The target is the GrdX protein from Lactobacillales.

Target sequence: MKIITNNPLVAKEIDNIPIDFIEGSYRDVLLKAHRDIVENSYALLTHPLSGSIKPNETVYKSIIVAPQKSHSVDMESLVIVEKAIDVYDHFQEMRKTPDWNERILEDFAVVDFHIIQGAISQIQVPPRYL

Starting antibody Fv, with the heavy and light chains each numbered sequentially: VH: EVQLVESGGGLVKPGGSLKLSCTASGFTSDDDVFSWVRQTPEKRLEWVAFIFLEFNLTYYPDTVKGRFTISRDNAENTLYLQMSSLKSEDTAIYYCAREAWILSSYWGLGTTLTVSS VL: DIQMTQSPSSLSASLGGRVTITCKASQDIGKRLAWYQHKPGKGPRLLIHYADLLLPGIPSRFSGSGSGRDYSFSISNLEPEDVATYYCLQKGPYYSFGAGTKLELK

Here is the predicted structure of the unmutated complex.
């Protein structure tokens, strides 16, 4: 599995999972996930939108994807990422993401880092019993 | 399996108002997207409203913007299409559709609106 | 808004035959195109997503292809249950339908 991210804190602090770092916007992260799903048979392990943060408020997003053994397109992942791009674009039409100062950008980076770290823990936690 | 049931159609005079309902009989989640789509007497399909439930994000084509409002009942799995200032061109069968379900299509049977004198 | 030009408006074909329906978009839609089947008294049924991906349970005699602005849908080995109206749908940020193609058997 790998993390697709534009968040420099995620790229800096997570060293046990391959990082696919995107020098770009939230939308560019969504587009890379879309390409990996369609062209490289990846499936989403995390949702491309955060239900707690509107996609026109934060600039940062991290997404965990995993390769499939088959070389087919994972249709569920494709539908989810297509919907996420559409929702992102509708939010941007309503209001563009503000030009945040550095302190607020750091806060959004920390929030995205904690969300993705929690997702990693849920994916990697083994059962307590055998 | 999820079913969508549209209701509330009828005969209305031009300039009138009508509210359509769409009730989901199965599980829905806050990240669901719903649309209203209509089929005209000429058998054309036209999209008329969109809602993303998570943020109550709504969107409309220019042909109905300002006249139609999609909404959700917070207590029920029911979506509404409030229509006002109705025109003869709004005569159609109205379908409620749950978006982005690649494994199945959840279009209902529709409810008919007729706008005439 | 993206315009979808669907051709032909109607078709007549024999059992066991093959038909092809086309849709042309007014701009590149990146394969974000679906094909629907609509029969009288029923709601529309999704057959194909992303131009060429068949939904589970859809017979392989249905197929789709295309990229950019130009898309095709074909039915081979036509069966009586294939009598329907077929629509393409562009699934970008705003939905646009083709005008539909009515398929009849000879």
């Amino acid at each position: 599995m790998k993390i697709i991210t534009n968040n420099p804190l995620v790229a800096k602090e997570i060293d046990n999972i391959p990082i696919d770092f995107i020098e770009g916007s939230y939308r560019d992260v969504l587009l890379k996930a879309h390409r990996d799903i369609v062209e490289n048979s990846y499936a989403l392990l995390t949702h491309p939108l955060s239900g707690s943060i509107k996609p026109n408020e934060t600039v940062y997003k991290s997404i965990i994807v995993a390769p499939q053994k088959s070389h087919s397109v994972d249709m569920e992942s494709l539908v989810i990422v297509e919907k996420a791009i559409d929702v992102y674009d509708h939010f941007q039409e309503m209001r563009k993401t503000p030009d945040w100062n550095e302190r607020i950008l750091e806060d959004f980076a920390v929030v995205d880092f904690h969300i993705i770290q929690g997702a990693i823990s849920q994916i990697q936690v083994p059962p307590r019993y055998l | 399996e999820v079913q969508l049931v549209e209701s509330g159609g009828g005969l209305v005079k031009p300039g009138g108002s009508l509210k359509l309902s769409c009730t989901a009989s199965g599980f829905t989640s806050d990240d669901d997207v719903f649309s209203w789509v209509r089929q005209t007497p000429e058998k054309r399909l036209e999209w008329v409203a969109f809602i993303f439930l998570e943020f109550n994000l709504t969107y409309y084509p220019d042909t109905v913007k300002g006249r139609f409002t999609i909404s959700r009942d917070n207590a029920e799995n029911t979506l509404y299409l409030q229509m006002s200032s109705l025109k003869s061109e709004d005569t159609a069968i109205y379908y409620c559709a749950r978006e982005a379900w690649i494994l199945s299509s959840y279009w209902g049977l529709g409810t008919t609106l007729t706008v005439s004198s | 808004d993206i315009q979808m030009t669907q051709s032909p408006s109607s078709l007549s074909a024999s059992l066991g035959g093959r038909v092809t329906i086309t849709c042309k978009a007014s701009q590149d839609i990146g394969k974000r195109l679906a094909w629907y089947q609509h029969k009288p008294g029923k709601g529309p049924r999704l057959l194909i997503h992303y131009a060429d991906l068949l939904l589970p349970g859809i017979p392989s005699r249905f197929s789709g292809s295309g990229s950019g602005r130009d898309y095709s849908f074909s039915i081979s080995n036509l069966e009586p249950e294939d009598v329907a109206t077929y629509y393409c749908l562009q699934k970008g940020p705003y939905y646009s339908f083709g005008a539909g193609t009515k398929l009849e058997l000879k």

All structures and binding effects described here come from computation rather than measurement.

A useful variant should at least equal the baseline, the best design so far. Does light H49Y + G92H clear that bar? No, its predicted binding falls far short. In the baseline, light His49, a framework residue, hydrogen-bonds to target Glu82, while light Gly92 in CDR-L3 grazes target Asp86. The variant has no reliable modelled pose. Both new side chains are larger and may crowd the interface, but this round cannot separate their effects.

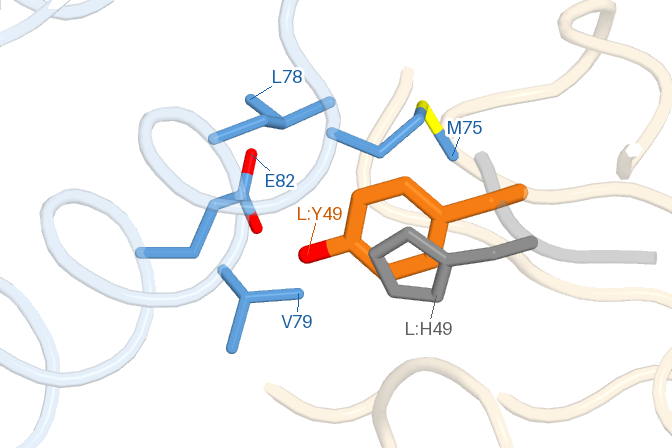
Light H49Y is shown near target Met75, Leu78, Val79 and Glu82, with the old side chain gray, the new one orange and target residues blue. Each close-up shows one of several predicted models, with close polar atoms joined by dashes; the text goes by what most predictions agree on, which may be fewer bonds.

True or false: heavy F55D strengthens predicted binding. False; it becomes much weaker. Heavy Phe55 in CDR-H2 rests against target Lys54, Pro55 and Phe91, and with aspartate the complex cannot be modelled with confidence. A short, charged side chain probably cannot replace the ring on this largely nonpolar surface, even with a lysine nearby.

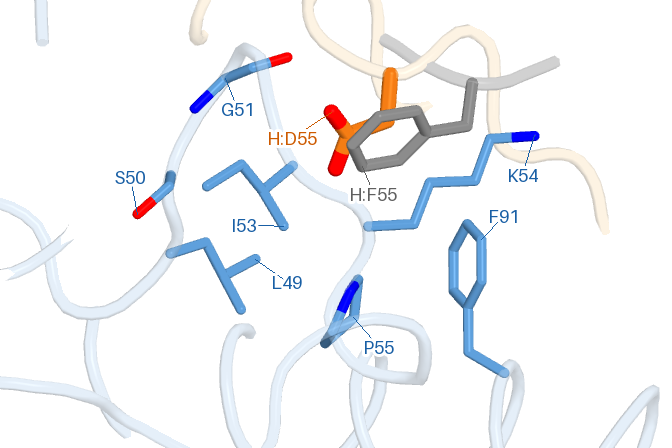
Heavy F55D is shown with target Leu49 through Gly51, Ile53 through Pro55, and Phe91.

What does heavy V33E + Y59Q do to predicted affinity? It leaves it about the same. Heavy Glu33 in CDR-H1 lies against target Lys83 as valine does, without forming a salt bridge. Heavy Gln59 in CDR-H2 keeps the tyrosine's packing on target His90 and adds a hydrogen bond to it. Elsewhere, heavy Glu54 bonds to the backbone of target Gly51, but light Tyr94 loses its bond to target Glu93. Gains and losses may cancel, and the baseline stays.

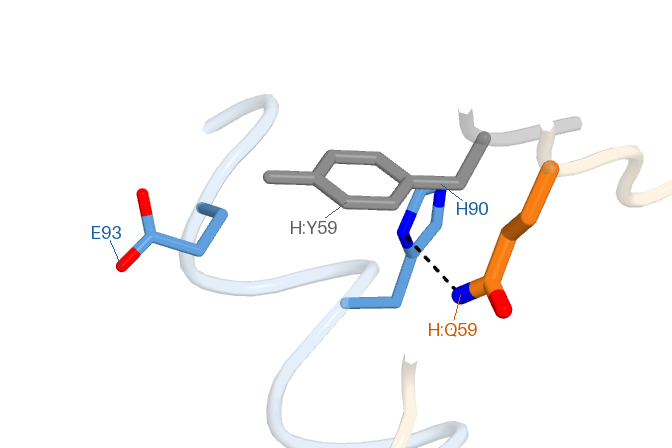
Heavy Y59Q is shown with target His90 and Glu93.

How should heavy F50W + light L55Y affect complex formation? It is predicted to be essentially unaffected. Heavy Phe50 has no consistent target contact, and tryptophan only brushes target Lys83. In CDR-L2, light Tyr55 turns leucine's faint touch on target Met75 into packing. However, heavy Leu57 leaves target Phe91 and light Arg32 sits near the like-charged target Lys83, perhaps offsetting the gain. Neither substitution is kept.

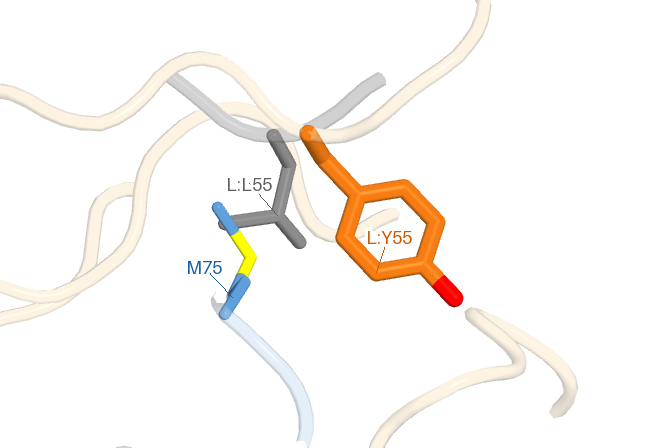
Light L55Y is shown with target Met75.

Make a call on heavy F52Y: keep, cut or indifferent? Keep; predicted binding improves, making this the new baseline. The CDR-H2 tyrosine meets target Leu49 and Val87 just as phenylalanine does, and light Leu55 now settles against target Met75. The added hydroxyl makes no evident hydrogen bond to the target, so the contacts do little to explain the gain.

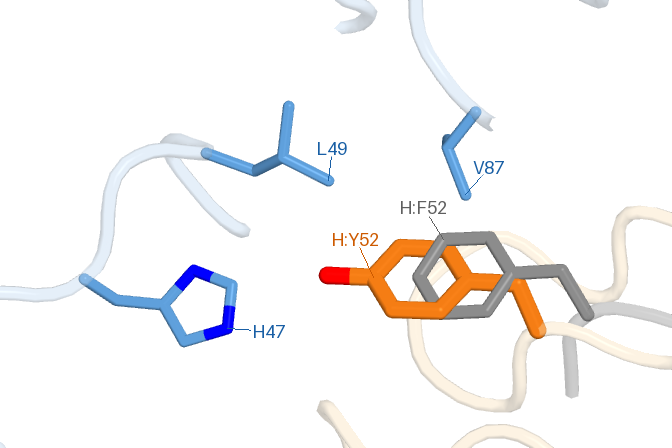
Heavy F52Y is shown with target His47, Leu49 and Val87.

Is heavy D31K + E99Y at least as good as the baseline? No, it is predicted to bind far worse. Heavy Asp31 in CDR-H1 touches and hydrogen-bonds to target His47, while heavy Glu99 in CDR-H3 skims target Val79 and Lys83. No dependable pose emerges for the variant. Reversing the charge beside the histidine could be the cause, though the tyrosine's share is unknown.

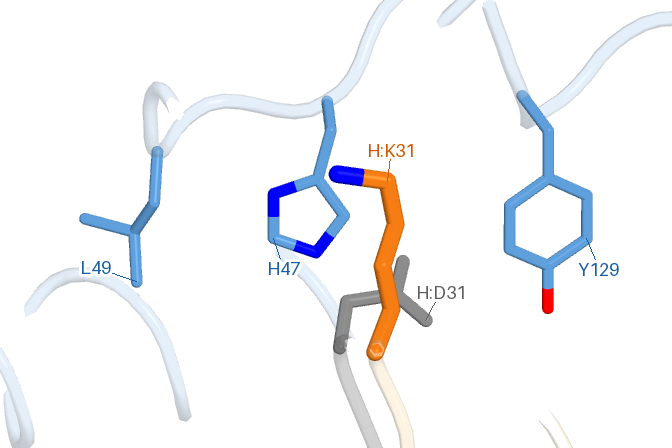
Heavy D31K is overlaid on the baseline pose near target His47, Leu49 and Tyr129.

True or false: heavy Y59R + light L55S tightens predicted binding. False; it weakens sharply. In the baseline, heavy Tyr59 packs against and hydrogen-bonds to target His90, and light Leu55 covers target Met75. The variant's placement is uncertain. Since the pair containing heavy Gln59 is tolerated, losing the ring alone seems an unlikely explanation. Arginine's charge and length, or serine's loss of nonpolar surface, could be responsible.

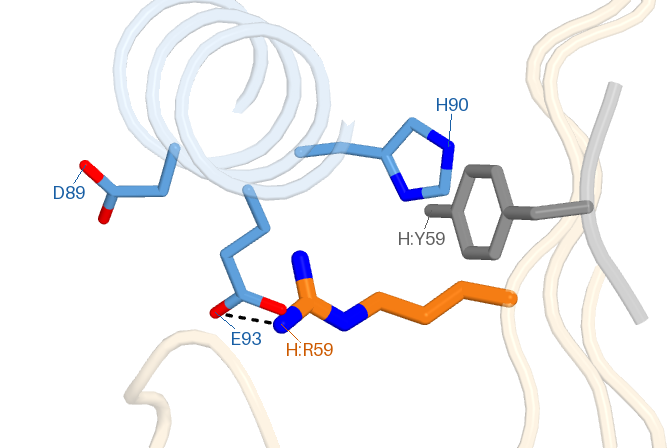
Heavy Y59R is shown with target Asp89, His90 and Glu93.

What happens to predicted affinity with light L53R? It drops steeply. Light Leu53 in CDR-L2 nestles against target Val73 and Met75, whereas the arginine variant finds no convincing pose. This hydrophobic patch probably suits a compact nonpolar side chain and offers little to compensate for burying a charge.

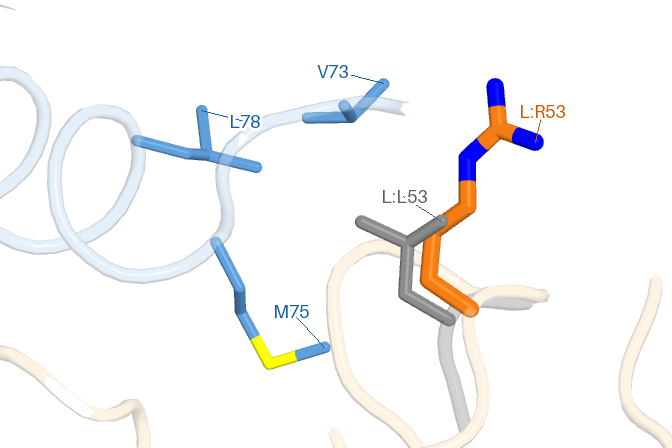
Light L53R is overlaid on the baseline pose near target Val73, Met75 and Leu78.

What would you predict for complex formation with light G92N? Little change is expected, and the baseline stands. Glycine's slight touch on target Asp86 gives way to an asparagine with no lasting target contact. Heavy Phe50 reaches target His90, while heavy Tyr52 leaves target Leu49 and heavy Glu54 and Phe55 leave target Gly51. Light position 92 evidently need not be glycine, although this leaves the effect of histidine there unresolved.

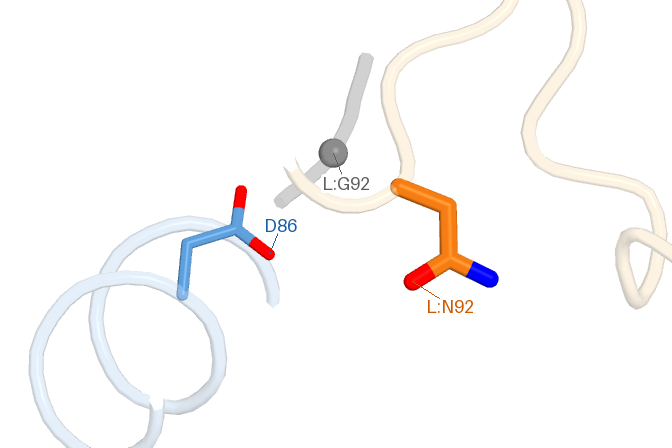
Light G92N is shown with target Asp86.

Keep, cut or indifferent: heavy I102V + light R32D? Cut; predicted binding is much worse, with no trustworthy pose. Heavy Ile102 in CDR-H3 contacts target Met75 and Val79. Light Arg32 in CDR-L1 lies along target Glu82 and forms a salt bridge with target Asp86. Placing aspartate beside those acids seems more disruptive than trimming isoleucine to valine, but the substitutions are not tested separately.

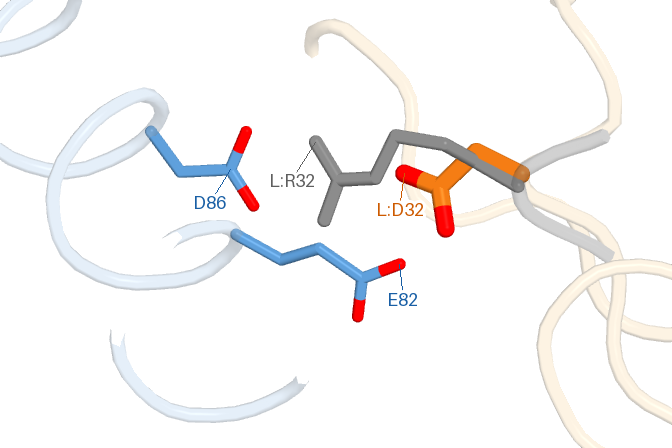
Light R32D is overlaid on the baseline pose near target Glu82 and Asp86.

Does heavy W101D + I102S measure up to the baseline? Yes, it surpasses it in predicted binding and replaces it. Heavy Trp101 only grazes target Lys83, while heavy Ile102 rests on target Met75 and Val79. Afterwards, both CDR-H3 residues lie against target Glu76, and light Leu55 loses its packing on target Met75. With less hydrophobic contact and heavy Asp101 near a like charge, the contacts do not explain the improvement. Smaller, polar residues may let the loop sit more comfortably.

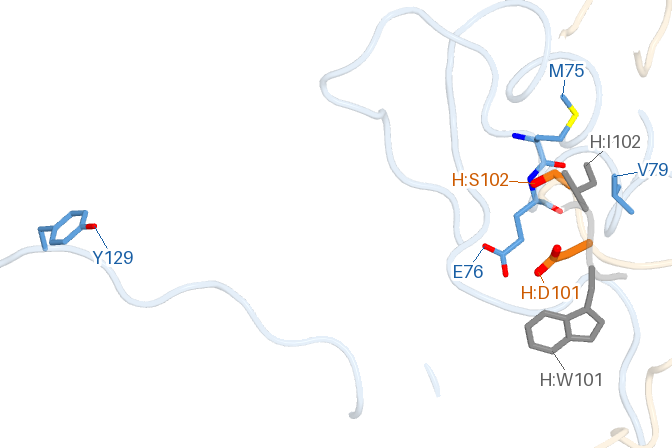
Heavy W101D + I102S is shown with target Met75, Glu76, Val79 and Tyr129.

True or false: heavy F55Y strengthens predicted binding. False; it is essentially unchanged, so phenylalanine stays. Tyrosine preserves the ring's packing on target Gly51, Lys54, Pro55 and Phe91, reaches target Val87, and hydrogen-bonds to the backbone of target Ser50 and Ile53. Those bonds may merely repay the cost of removing water from the hydroxyl. Alongside the aspartate result, this suggests that the ring is what matters.

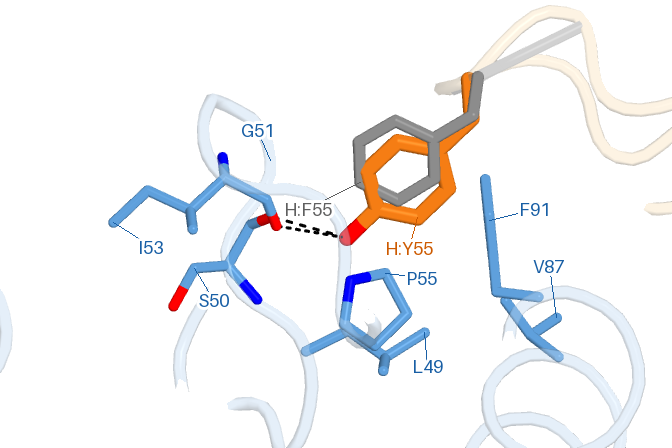
Heavy F55Y is shown with target Leu49 through Gly51, Ile53, Pro55, Val87 and Phe91.

What does heavy E54I + L103G do to predicted affinity? It raises it, and both substitutions join the baseline. In CDR-H2, heavy Glu54 lies on target Gly51, whereas isoleucine meets target Leu49, a good nonpolar match. In CDR-H3, heavy Leu103 has no stable target contact, while glycine lightly touches target Met75 and Val79. Heavy Tyr52 trades target Leu49 for Lys83, heavy Phe55 reaches target Val87, and heavy Asp101 gains a salt bridge to target Lys83. Better packing and a more flexible loop may both contribute.

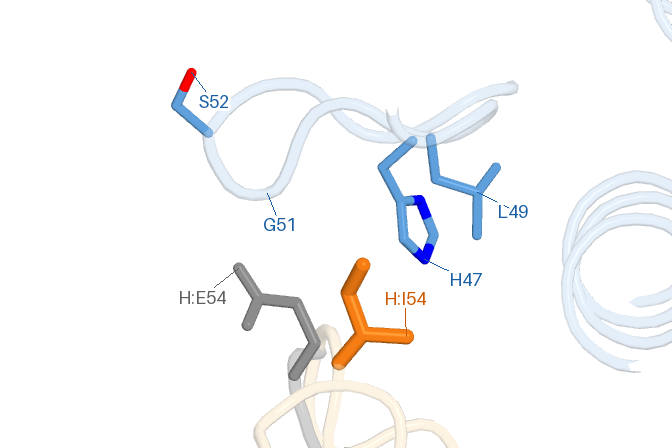
Heavy E54I is shown with target His47, Leu49, Gly51 and Ser52.

How should complex formation respond to heavy D30E + F55Y? It is predicted to stay about the same, and the pair is not adopted. Neither acid at heavy position 30 in CDR-H1 engages the target consistently. Heavy Tyr55 retains most of phenylalanine's packing and again bonds to the backbone of target Ser50 and Ile53. As before, extra hydrogen bonds bring no apparent benefit.

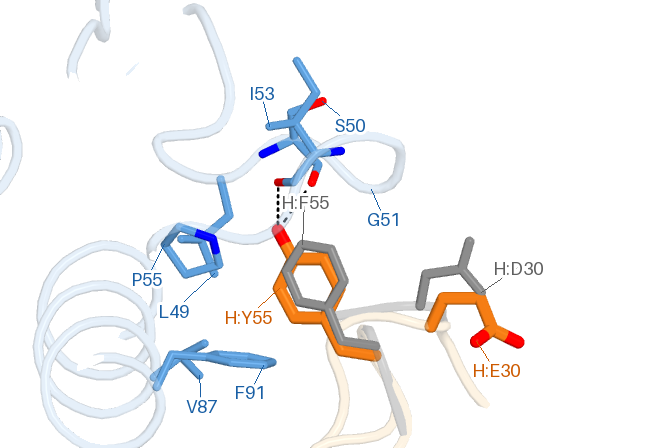
Heavy D30E + F55Y is shown with target Leu49 through Gly51, Ile53, Pro55, Val87 and Phe91.

What is your call on light Y50V: keep, cut or indifferent? Cut; predicted binding worsens. Light Tyr50 in CDR-L2 spans target His34, Val38 and Leu78, but valine misses the histidine. Heavy Asp101 also loses contact with target Ile80, and light Arg32 its packing on target Glu82. A new hydrogen bond from heavy Tyr52 to target His90 does not make up the difference. The ring's reach probably helps seat the wider interface.

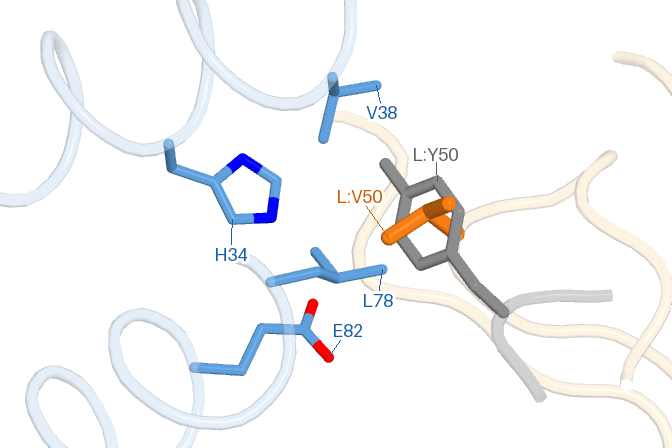
Light Y50V is shown with target His34, Val38, Leu78 and Glu82.

Does heavy E99W + light L55M reach the baseline's standard? Yes, it roughly matches it in predicted binding, without displacing it. Heavy Trp99 keeps glutamate's backbone hydrogen bond to target Lys83 and adds packing on target Val79 and Lys83. Light Met55, like leucine, only brushes target Met75. A backbone bond can survive a change of side chain, which may explain the tolerance. It also hints that bulk at heavy position 99 is not the main problem in heavy D31K + E99Y.

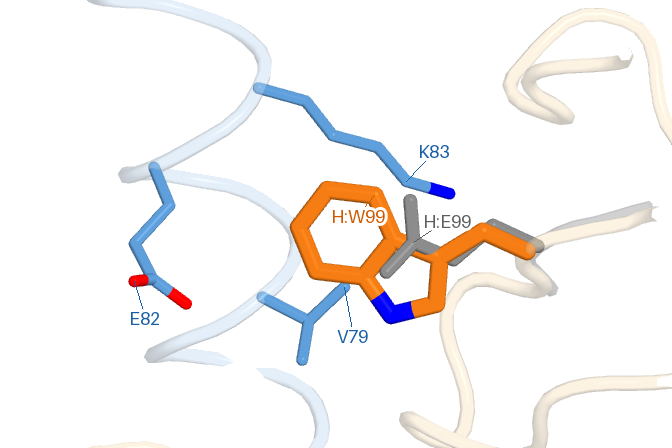
Heavy E99W is shown with target Val79, Glu82 and Lys83.

The best design overall carries heavy F52Y + E54I + W101D + I102S + L103G and the original light chain. It is predicted to bind far better than the start, through a confidently modelled interface.

Final sequence: VH: EVQLVESGGGLVKPGGSLKLSCTASGFTSDDDVFSWVRQTPEKRLEWVAFIYLIFNLTYYPDTVKGRFTISRDNAENTLYLQMSSLKSEDTAIYYCAREADSGSSYWGLGTTLTVSS VL: DIQMTQSPSSLSASLGGRVTITCKASQDIGKRLAWYQHKPGKGPRLLIHYADLLLPGIPSRFSGSGSGRDYSFSISNLEPEDVATYYCLQKGPYYSFGAGTKLELK

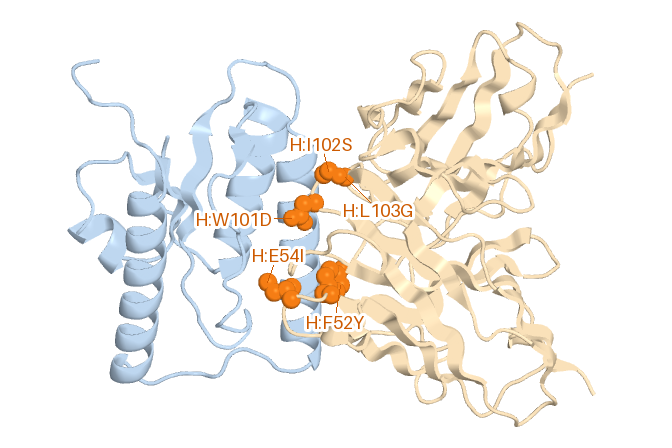
The final complex is shown with the target pale blue, the binder pale orange and side chains that differ from the start as orange spheres.

For this target, the predictions favor an aromatic ring at heavy position 55 against target Lys54, Pro55 and Phe91, and tyrosine at heavy position 52 beside target Lys83 and Val87. Nearby, heavy Ile54 covers target Leu49, and heavy Leu57 meets target Val87, His90 and Phe91. In CDR-H3 they favor small residues at heavy positions 101 to 103, with the aspartate pairing with target Lys83. These and heavy Ile54 are supported only in combination.

On the light chain, they favor the long reach of Tyr50 across target His34, Val38 and Leu78, and nonpolar Leu53 on target Val73 and Met75. Light Arg32 supplies a positive charge for target Glu82 and Asp86, light His49 bonds to target Glu82, and light Pro93 and Tyr94 join heavy Tyr59 around target His90.

The predictions argue against aspartate at heavy 55, arginine at light 53 and shrinking light 50 to valine. Less certainly, they discourage reversing the charge at light 32 or heavy 31. Added bulk or hydrogen bonds alone give no dependable predicted gain.